Scientist: Which surface does this nanobody cover on its target, the archaeal nascent polypeptide-associated complex protein?

Target: MFPGLGGMDPRKMKMMMRQLGIKSEDLAANSVIFELEGSRLVIENPQVTVIDMGGQKTYTVVGKAREEKTAGESGEAAESGTGEEGIPESDVEMVAGQAKVSAKKARKALEETGGDIAEAIEKLSGK

Starting binder: QVQLQESGGGLVQAGSSLRLACAATGSISLILFMGWYRQAPGKQRGMVAIINLVGTTDYADSVKGRFTISRDNAKNTVYLQMNSLKPEDTATYYCHALILQAINGRLEFVDYWGQGTQVTVSS

Here is the predicted structure of the unmutated complex.
């Protein structure tokens, strides 16, 4: 026997696994989601193999994960930066400059108008 | 690829102890089993001790009570503590692993063998 790859043929491998009480199956999953504190990892179209040994299941997942930040719905009223998801700082600066208000007021107006710069400026100008 | 590296063999007197280690390195998704086999000159390779993913062990009758297999999953390493060694334990000891491995994005079951380490027990 040479060191390295053992080279057990698939039939012998299956027989050995059966004799050792190892059950395996592929799990047809559309996605796998790991819920973390403040975020989650999403793996789409993963390859998942379930190993059942002695009644304990082990899930092995292969795939490319992407991280998603959990939306900040912490019970606070409209979040200063996240209530309208993705309000660009450049938009805040534009509104603040045009309406001659603080960045805080400009951001709040953008949140209240759903990100509409023109409407936010009108709101801050008293029209 | 996966490599199994054995260590801890040597020449000892009967009644002594040795501790073998086998470290698995490479592209490993999951180790289902690791274990030790031994082969003396002119004899067939035989199972000595195996340990599976959930910690269940099995031993050859000739070593029960004297040998203990254990694992450190963080290091992908298995150990064989060999106590009360006898001349009949003299053999080349080989590490064997059954591994679930990602190959080209697919999980495959593959087995591997180490190079072997010599254990010689003198009377």
């Amino acid at each position: 026997m040479f060191p390295g790859l053992g080279g057990m043929d698939p039939r012998k491998m299956k027989m050995m696994m059966r004799q050792l009480g190892i059950k395996s199956e592929d799990l047809a999953a559309n996605s796998v989601i790991f819920e973390l504190e403040g975020s989650r990892l999403v793996i789409e179209n993963p390859q998942v193999t379930v190993i059942d040994m002695g009644g304990q299941k082990t899930y092995t997942v292969v795939g490319k994960a992407r991280e998603e930040k959990t939306a900040g719905e912490s019970g606070e009223a409209a979040e200063s930066g996240t209530g309208e998801e993705g309000i660009p700082e450049s938009d805040v600066e534009m509104v603040a400059g045009q309406a001659k208000v603080s960045a805080k007021k400009a951001r709040k107006a953008l949140e209240e108008t759903g990100g509409d710069i023109a409407e936010a400026i009108e709101k801050l100008s008293g029209k | 690829q996966v490599q199994l590296q054995e260590s801890g063999g040597g020449l000892v007197q009967a009644g002594s102890s040795l501790r073998l280690a086998c470290a698995a390195t490479g592209s490993i998704s999951l180790i289902l089993f690791m274990g030790w086999y031994r082969q003396a000159p002119g004899k067939q390779r035989g199972m000595v001790a195996i340990i599976n993913l959930v910690g269940t062990t099995d031993y050859a009758d000739s070593v029960k009570g004297r040998f203990t297999i254990s694992r450190d999953n963080a290091k992908n390493t298995v150990y064989l503590q060999m106590n009360s060694l006898k001349p009949e334990d003299t053999a080349t000891y080989y590490c064997h692993a059954l591994i679930l491995q990602a190959i080209n994005g697919r999980l495959e079951f593959v087995d591997y063998w180490g190079q072997g380490t010599q254990v010689t027990v003198s009377s």

Colleague: It covers a glycine-rich N-terminal tail, a methionine-rich helix and the face of a β-sheet. Each chain is numbered sequentially, with no antibody scheme. The structures and binding changes here all come from computation, with nothing measured in a lab.

Scientist: Taking the best design so far as the parent each time, what does D to R at position 111, in CDR3, do?

Colleague: The mutant is expected to be a weaker binder. D111 hydrogen-bonds to the backbone of the target's G6, G7 and M8. Arginine lies against M8 and M16 without those bonds, and the binder's W113 loses its backbone bond to the target's G4. A short carboxylate can accept bonds from backbone amides, which probably helps hold the tail.

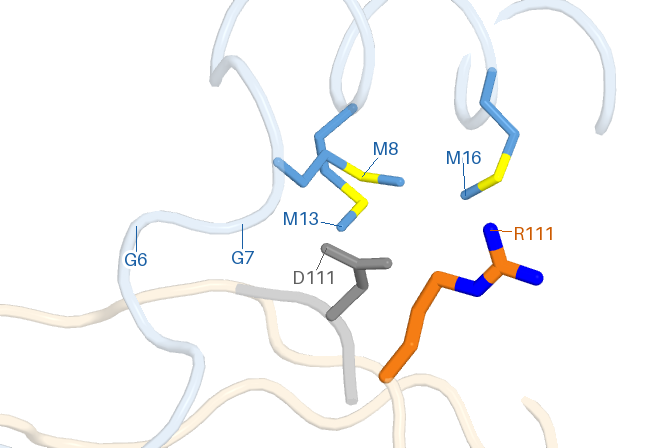
D to R at position 111, with the old side chain gray, the new one orange, and target residues G6, G7, M8, M13 and M16 blue. The close-ups each come from a single predicted structure, whose polar contacts are dashed; a bond that most other predictions lack is treated as absent in the text.

Scientist: And L to Y at position 32, G to S at 105 and L to F at 107?

Colleague: Predicted binding is greatly reduced. In the parent, CDR1's L32 meets the target's I22 and I51, while CDR3's L107 rests on Q47, T60 and V62, and G105 only grazes the sheet. Aromatic rings may crowd the leucine sites, but the mutant has no reliable placement, and the substitutions can't be separated.

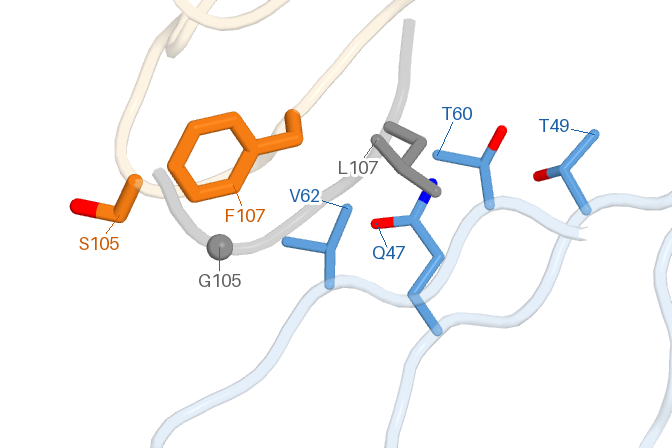
L to F at position 107 and G to S at 105, with target Q47, T49, T60 and V62.

Scientist: What about L to N at position 100?

Colleague: The modelled interaction gets stronger, so this becomes the parent. The CDR3 leucine lies against the target's T49 and T60. Asparagine touches I51 and T60 and hydrogen-bonds to T60, suggesting that this threonine suits a polar partner. Elsewhere, the binder's N52 gains a bond to the target's L20 backbone, and its D58 one to Q19.

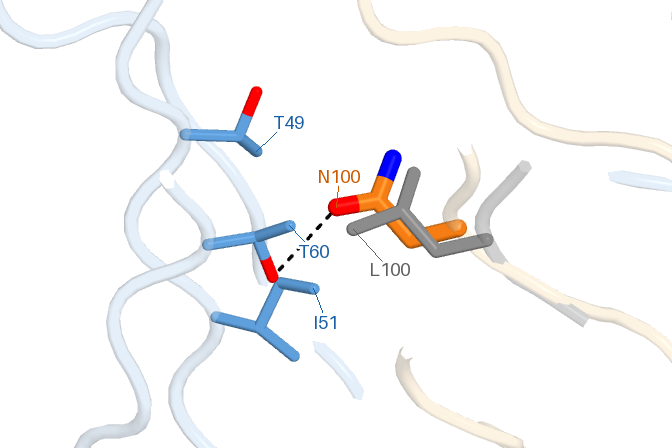
L to N at position 100, with target T49, I51 and T60.

Scientist: Suppose CDR3 takes G to L at position 105, R to T at 106 and Y to M at 112.

Colleague: That combination is predicted to be harmful. L105 now sits against the target's V62, T106 remains peripheral, and M112 covers G4 and L5 as tyrosine does. The binder's D58 loses its bond to Q19, but the contacts offer no clear explanation.

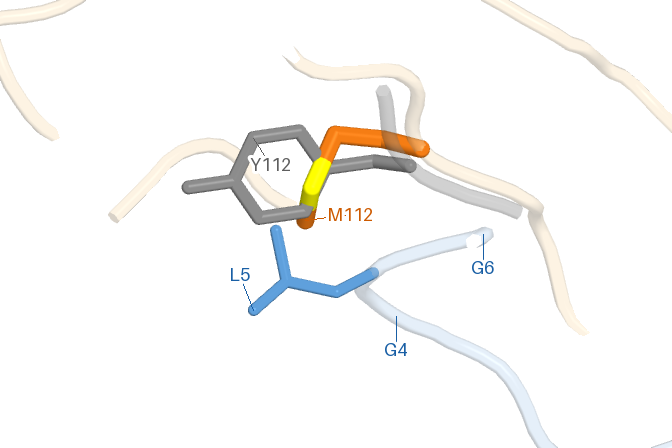
Y to M at position 112, with target G4, L5 and G6.

Scientist: How does L to P at position 98 fare?

Colleague: The modelled interaction gets much weaker, and the binding position becomes uncertain. L98, at the base of CDR3, contacts M13 and M17 on the target's helix. Proline has less reach and no backbone NH, so it may distort the strand supporting the loop.

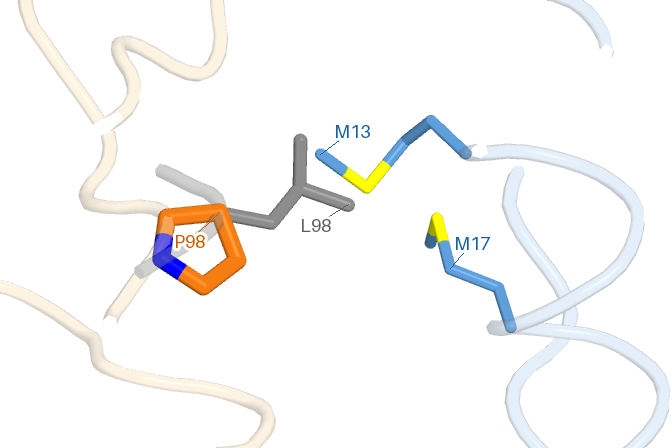
L to P at position 98, with target M13 and M17.

Scientist: What happens with L to W at position 30, L to S at 32 and G to N at 105?

Colleague: Predicted binding falls sharply, with no trustworthy complex to inspect. The parent's CDR1 leucines, L30 and L32, meet the target's T58 and I51 respectively. Tryptophan could be too bulky and serine too small and polar, though N105 may contribute too.

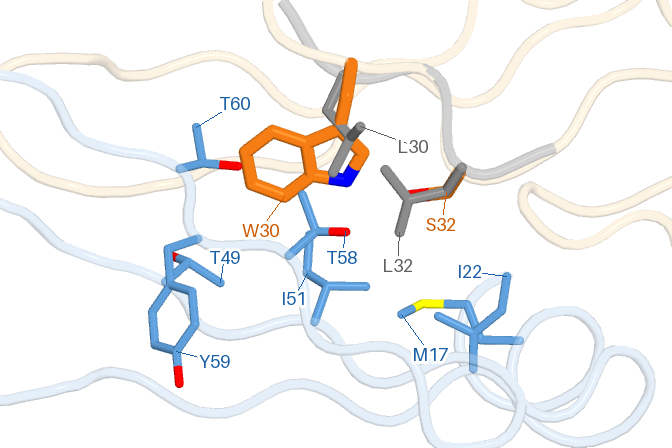
L to W at position 30 and L to S at 32, overlaid on the parent's pose, with target I22, I51, T58 and T60.

Scientist: And L to F at position 98, F to I at 109 and Y to F at 112?

Colleague: This is expected to be a far weaker binder, and it can't be placed with confidence. In the parent, L98 and F109 share the target's M13 and M17, while Y112 lies along the tail. Moving the ring from 109 to 98 may spoil the fit against the helix, but no substitution is isolated.

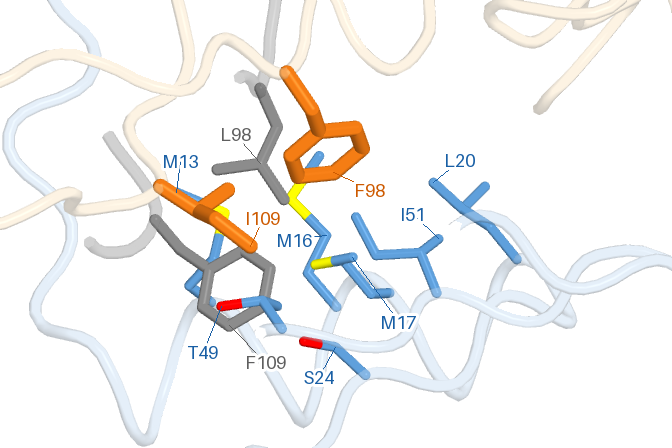
F to I at position 109 and L to F at 98, with target M13, M16, M17 and S24.

Scientist: What of N to P at position 100, D to W at 111 and Y to G at 112?

Colleague: Together they are predicted to be very harmful, leaving the pose unresolved. They remove the side chains that bond to the target's T60 and tail backbone, along with the ring against G4 and L5. Any of these losses could matter.

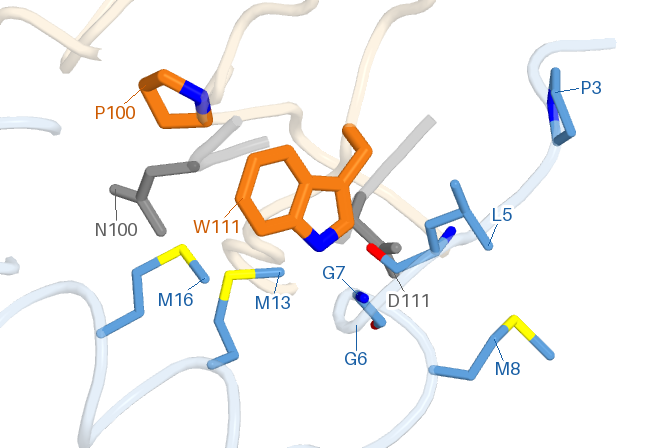
D to W at position 111 and N to P at 100, with target L5, G6, G7 and M8.

Scientist: And D to W at position 111 alone?

Colleague: Predicted binding is again greatly reduced, with no dependable pose. This substitution alone is therefore enough for a large loss. Like arginine, tryptophan is large and can't accept hydrogen bonds from the target's G7 and M8 backbone, which plausibly explains both results.

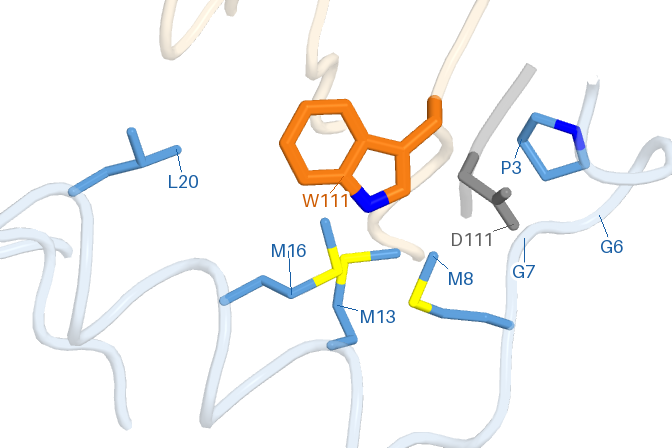
D to W at position 111, with target G6, G7, M8 and M13.

Scientist: How about N to L at position 52, F to I at 109 and V to W at 110?

Colleague: The modelled interaction gets weaker. In CDR2, leucine gives up N52's bond to the target's L20 backbone. I109 keeps M17 but loses M13 and S24, and W110 only brushes M13, whereas valine rests on L5. The binder's D111 also loses its backbone bond to G6. Despite some gains elsewhere, the fit to the helix and tail seems looser.

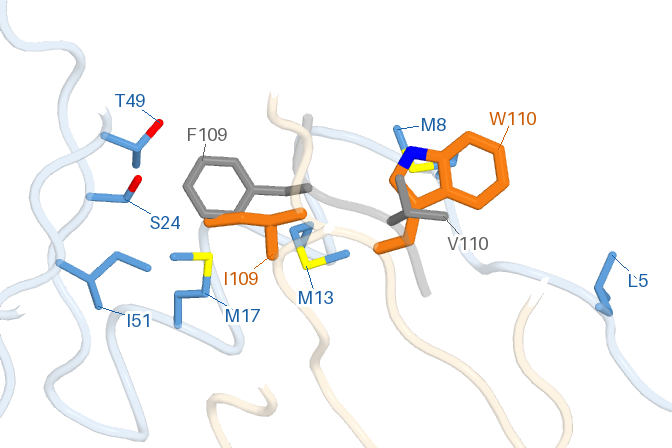
F to I at position 109 and V to W at 110, with target L5, M13, M17 and S24.

Scientist: What do L to H at position 30, N to Y at 52 and V to W at 54 do?

Colleague: Predicted binding is reduced. H30 leaves the target's T58, and Y52 keeps M53 but lacks the bond to L20. W54 hydrogen-bonds to T58 while losing M53. The binder's D58 and D111 also lose bonds, to Q19 and G7, so these rings may shift the whole interface.

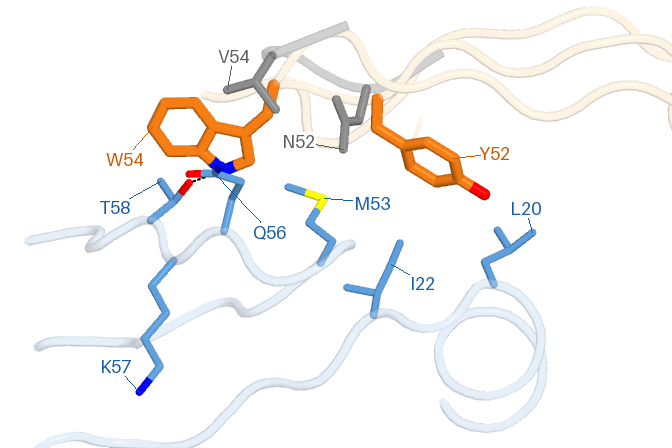
V to W at position 54 and N to Y at 52, with the parent overlaid on the mutant's pose and target L20, M53, Q56 and T58.

Scientist: And S to L at position 29, in CDR1?

Colleague: It is predicted to be helpful, and it is carried forward. Serine has no stable contact, whereas leucine reaches the target's T60, probably adding nonpolar coverage of the sheet. The binder's L32 also gains M17, its F109 trades M17 for T49, and its A102 leaves V62.

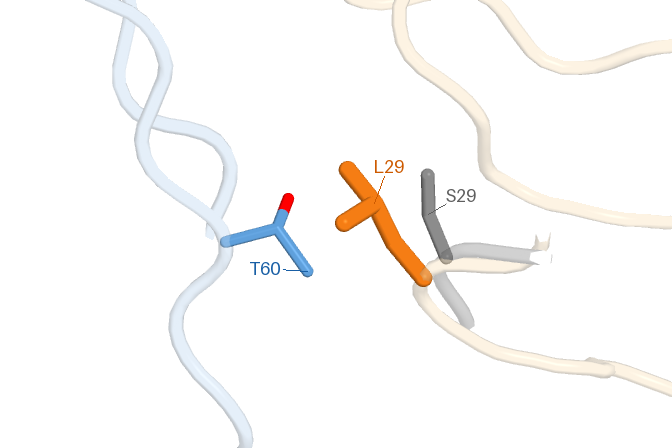
S to L at position 29, with target T60.

Scientist: What about N to T at position 52, L to R at 53 and L to V at 98?

Colleague: This mutant is expected to be a stronger binder and becomes the parent. T52 sits against the target's L20 without asparagine's hydrogen bond, so that bond appears dispensable. R53 keeps M53, presumably through its aliphatic stem. V98 keeps M13 and gives up M17, which the binder's F109 regains. Compact side chains may let the helix settle better, but no single substitution can take the credit.

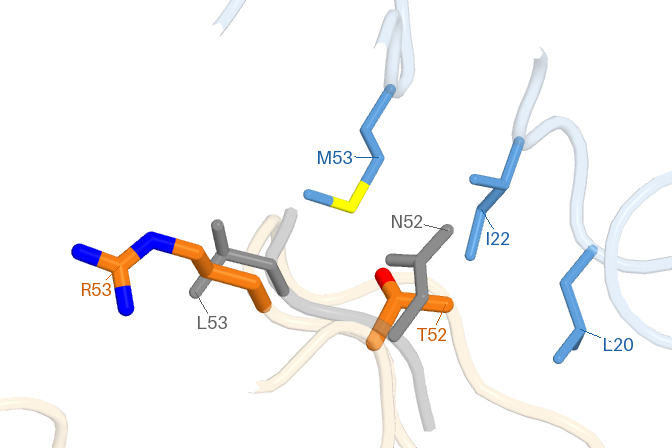
N to T at position 52 and L to R at 53, with target L20, I22 and M53.

Scientist: And V to I at position 54?

Colleague: Predicted binding is essentially unchanged, so the parent stays. Both branched, nonpolar side chains touch the target's M53. The binder's L32 picks up M53 too, without evident benefit.

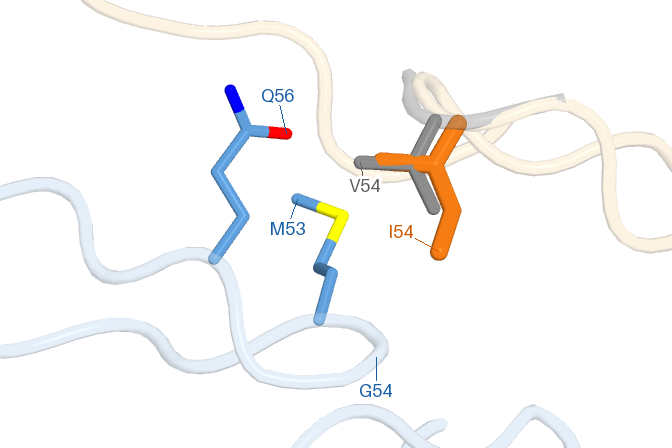
V to I at position 54, with target M53, G54 and Q56.

Scientist: What does L to A at position 30 do?

Colleague: The modelled interaction gets weaker. Leucine spans the target's T58 and T60, while alanine makes no lasting contact. The binder's N100 also loses its bond to T60, although its R53 gains one to T58. L30 may both cover the sheet and steady its neighbors.

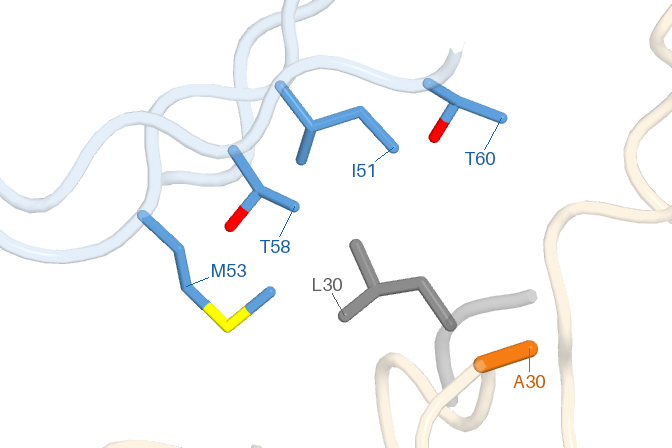
L to A at position 30, with target I51, M53, T58 and T60.

Scientist: Which design comes out best overall?

Colleague: The one carrying L29, T52, R53, V98 and N100. It is expected to be a far stronger binder than the start, with a confidently modelled interface.

Final binder: QVQLQESGGGLVQAGSSLRLACAATGSILLILFMGWYRQAPGKQRGMVAIITRVGTTDYADSVKGRFTISRDNAKNTVYLQMNSLKPEDTATYYCHAVINQAINGRLEFVDYWGQGTQVTVSS

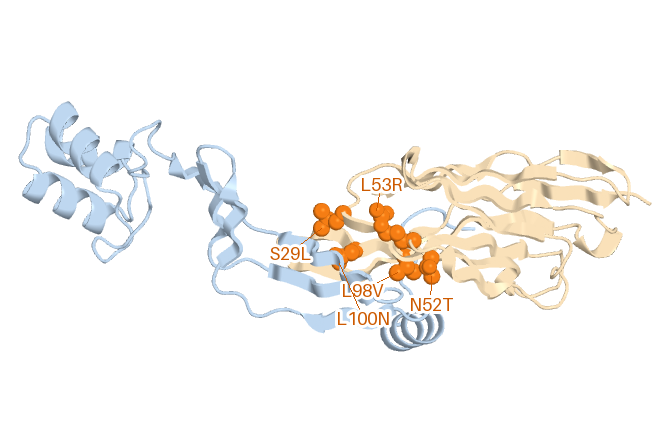
The final complex, with the target pale blue, the binder pale orange, and side chains that differ from the start as orange spheres.

Scientist: So what does this target want from a binder?

Colleague: For the tail, the predictions favor a short hydrogen-bond acceptor, the binder's D111, with V110, Y112 and W113 alongside. For the sheet, they favor leucines at 29 and 30 and a polar N100 around the target's T60. The binder's L32, F33, L107 and F109 supply nonpolar contact across the helix and sheet, though none is varied alone. Compact T52 and V98 suit the helix, at least in combination with R53, and position 54 takes valine or isoleucine.

The predictions argue against arginine or tryptophan at 111, proline at 98 and alanine at 30. Larger rings at 30, 32, 52, 54, 98, 107 or 110, and isoleucine at 109, also look unfavorable, but that evidence comes only from combined substitutions.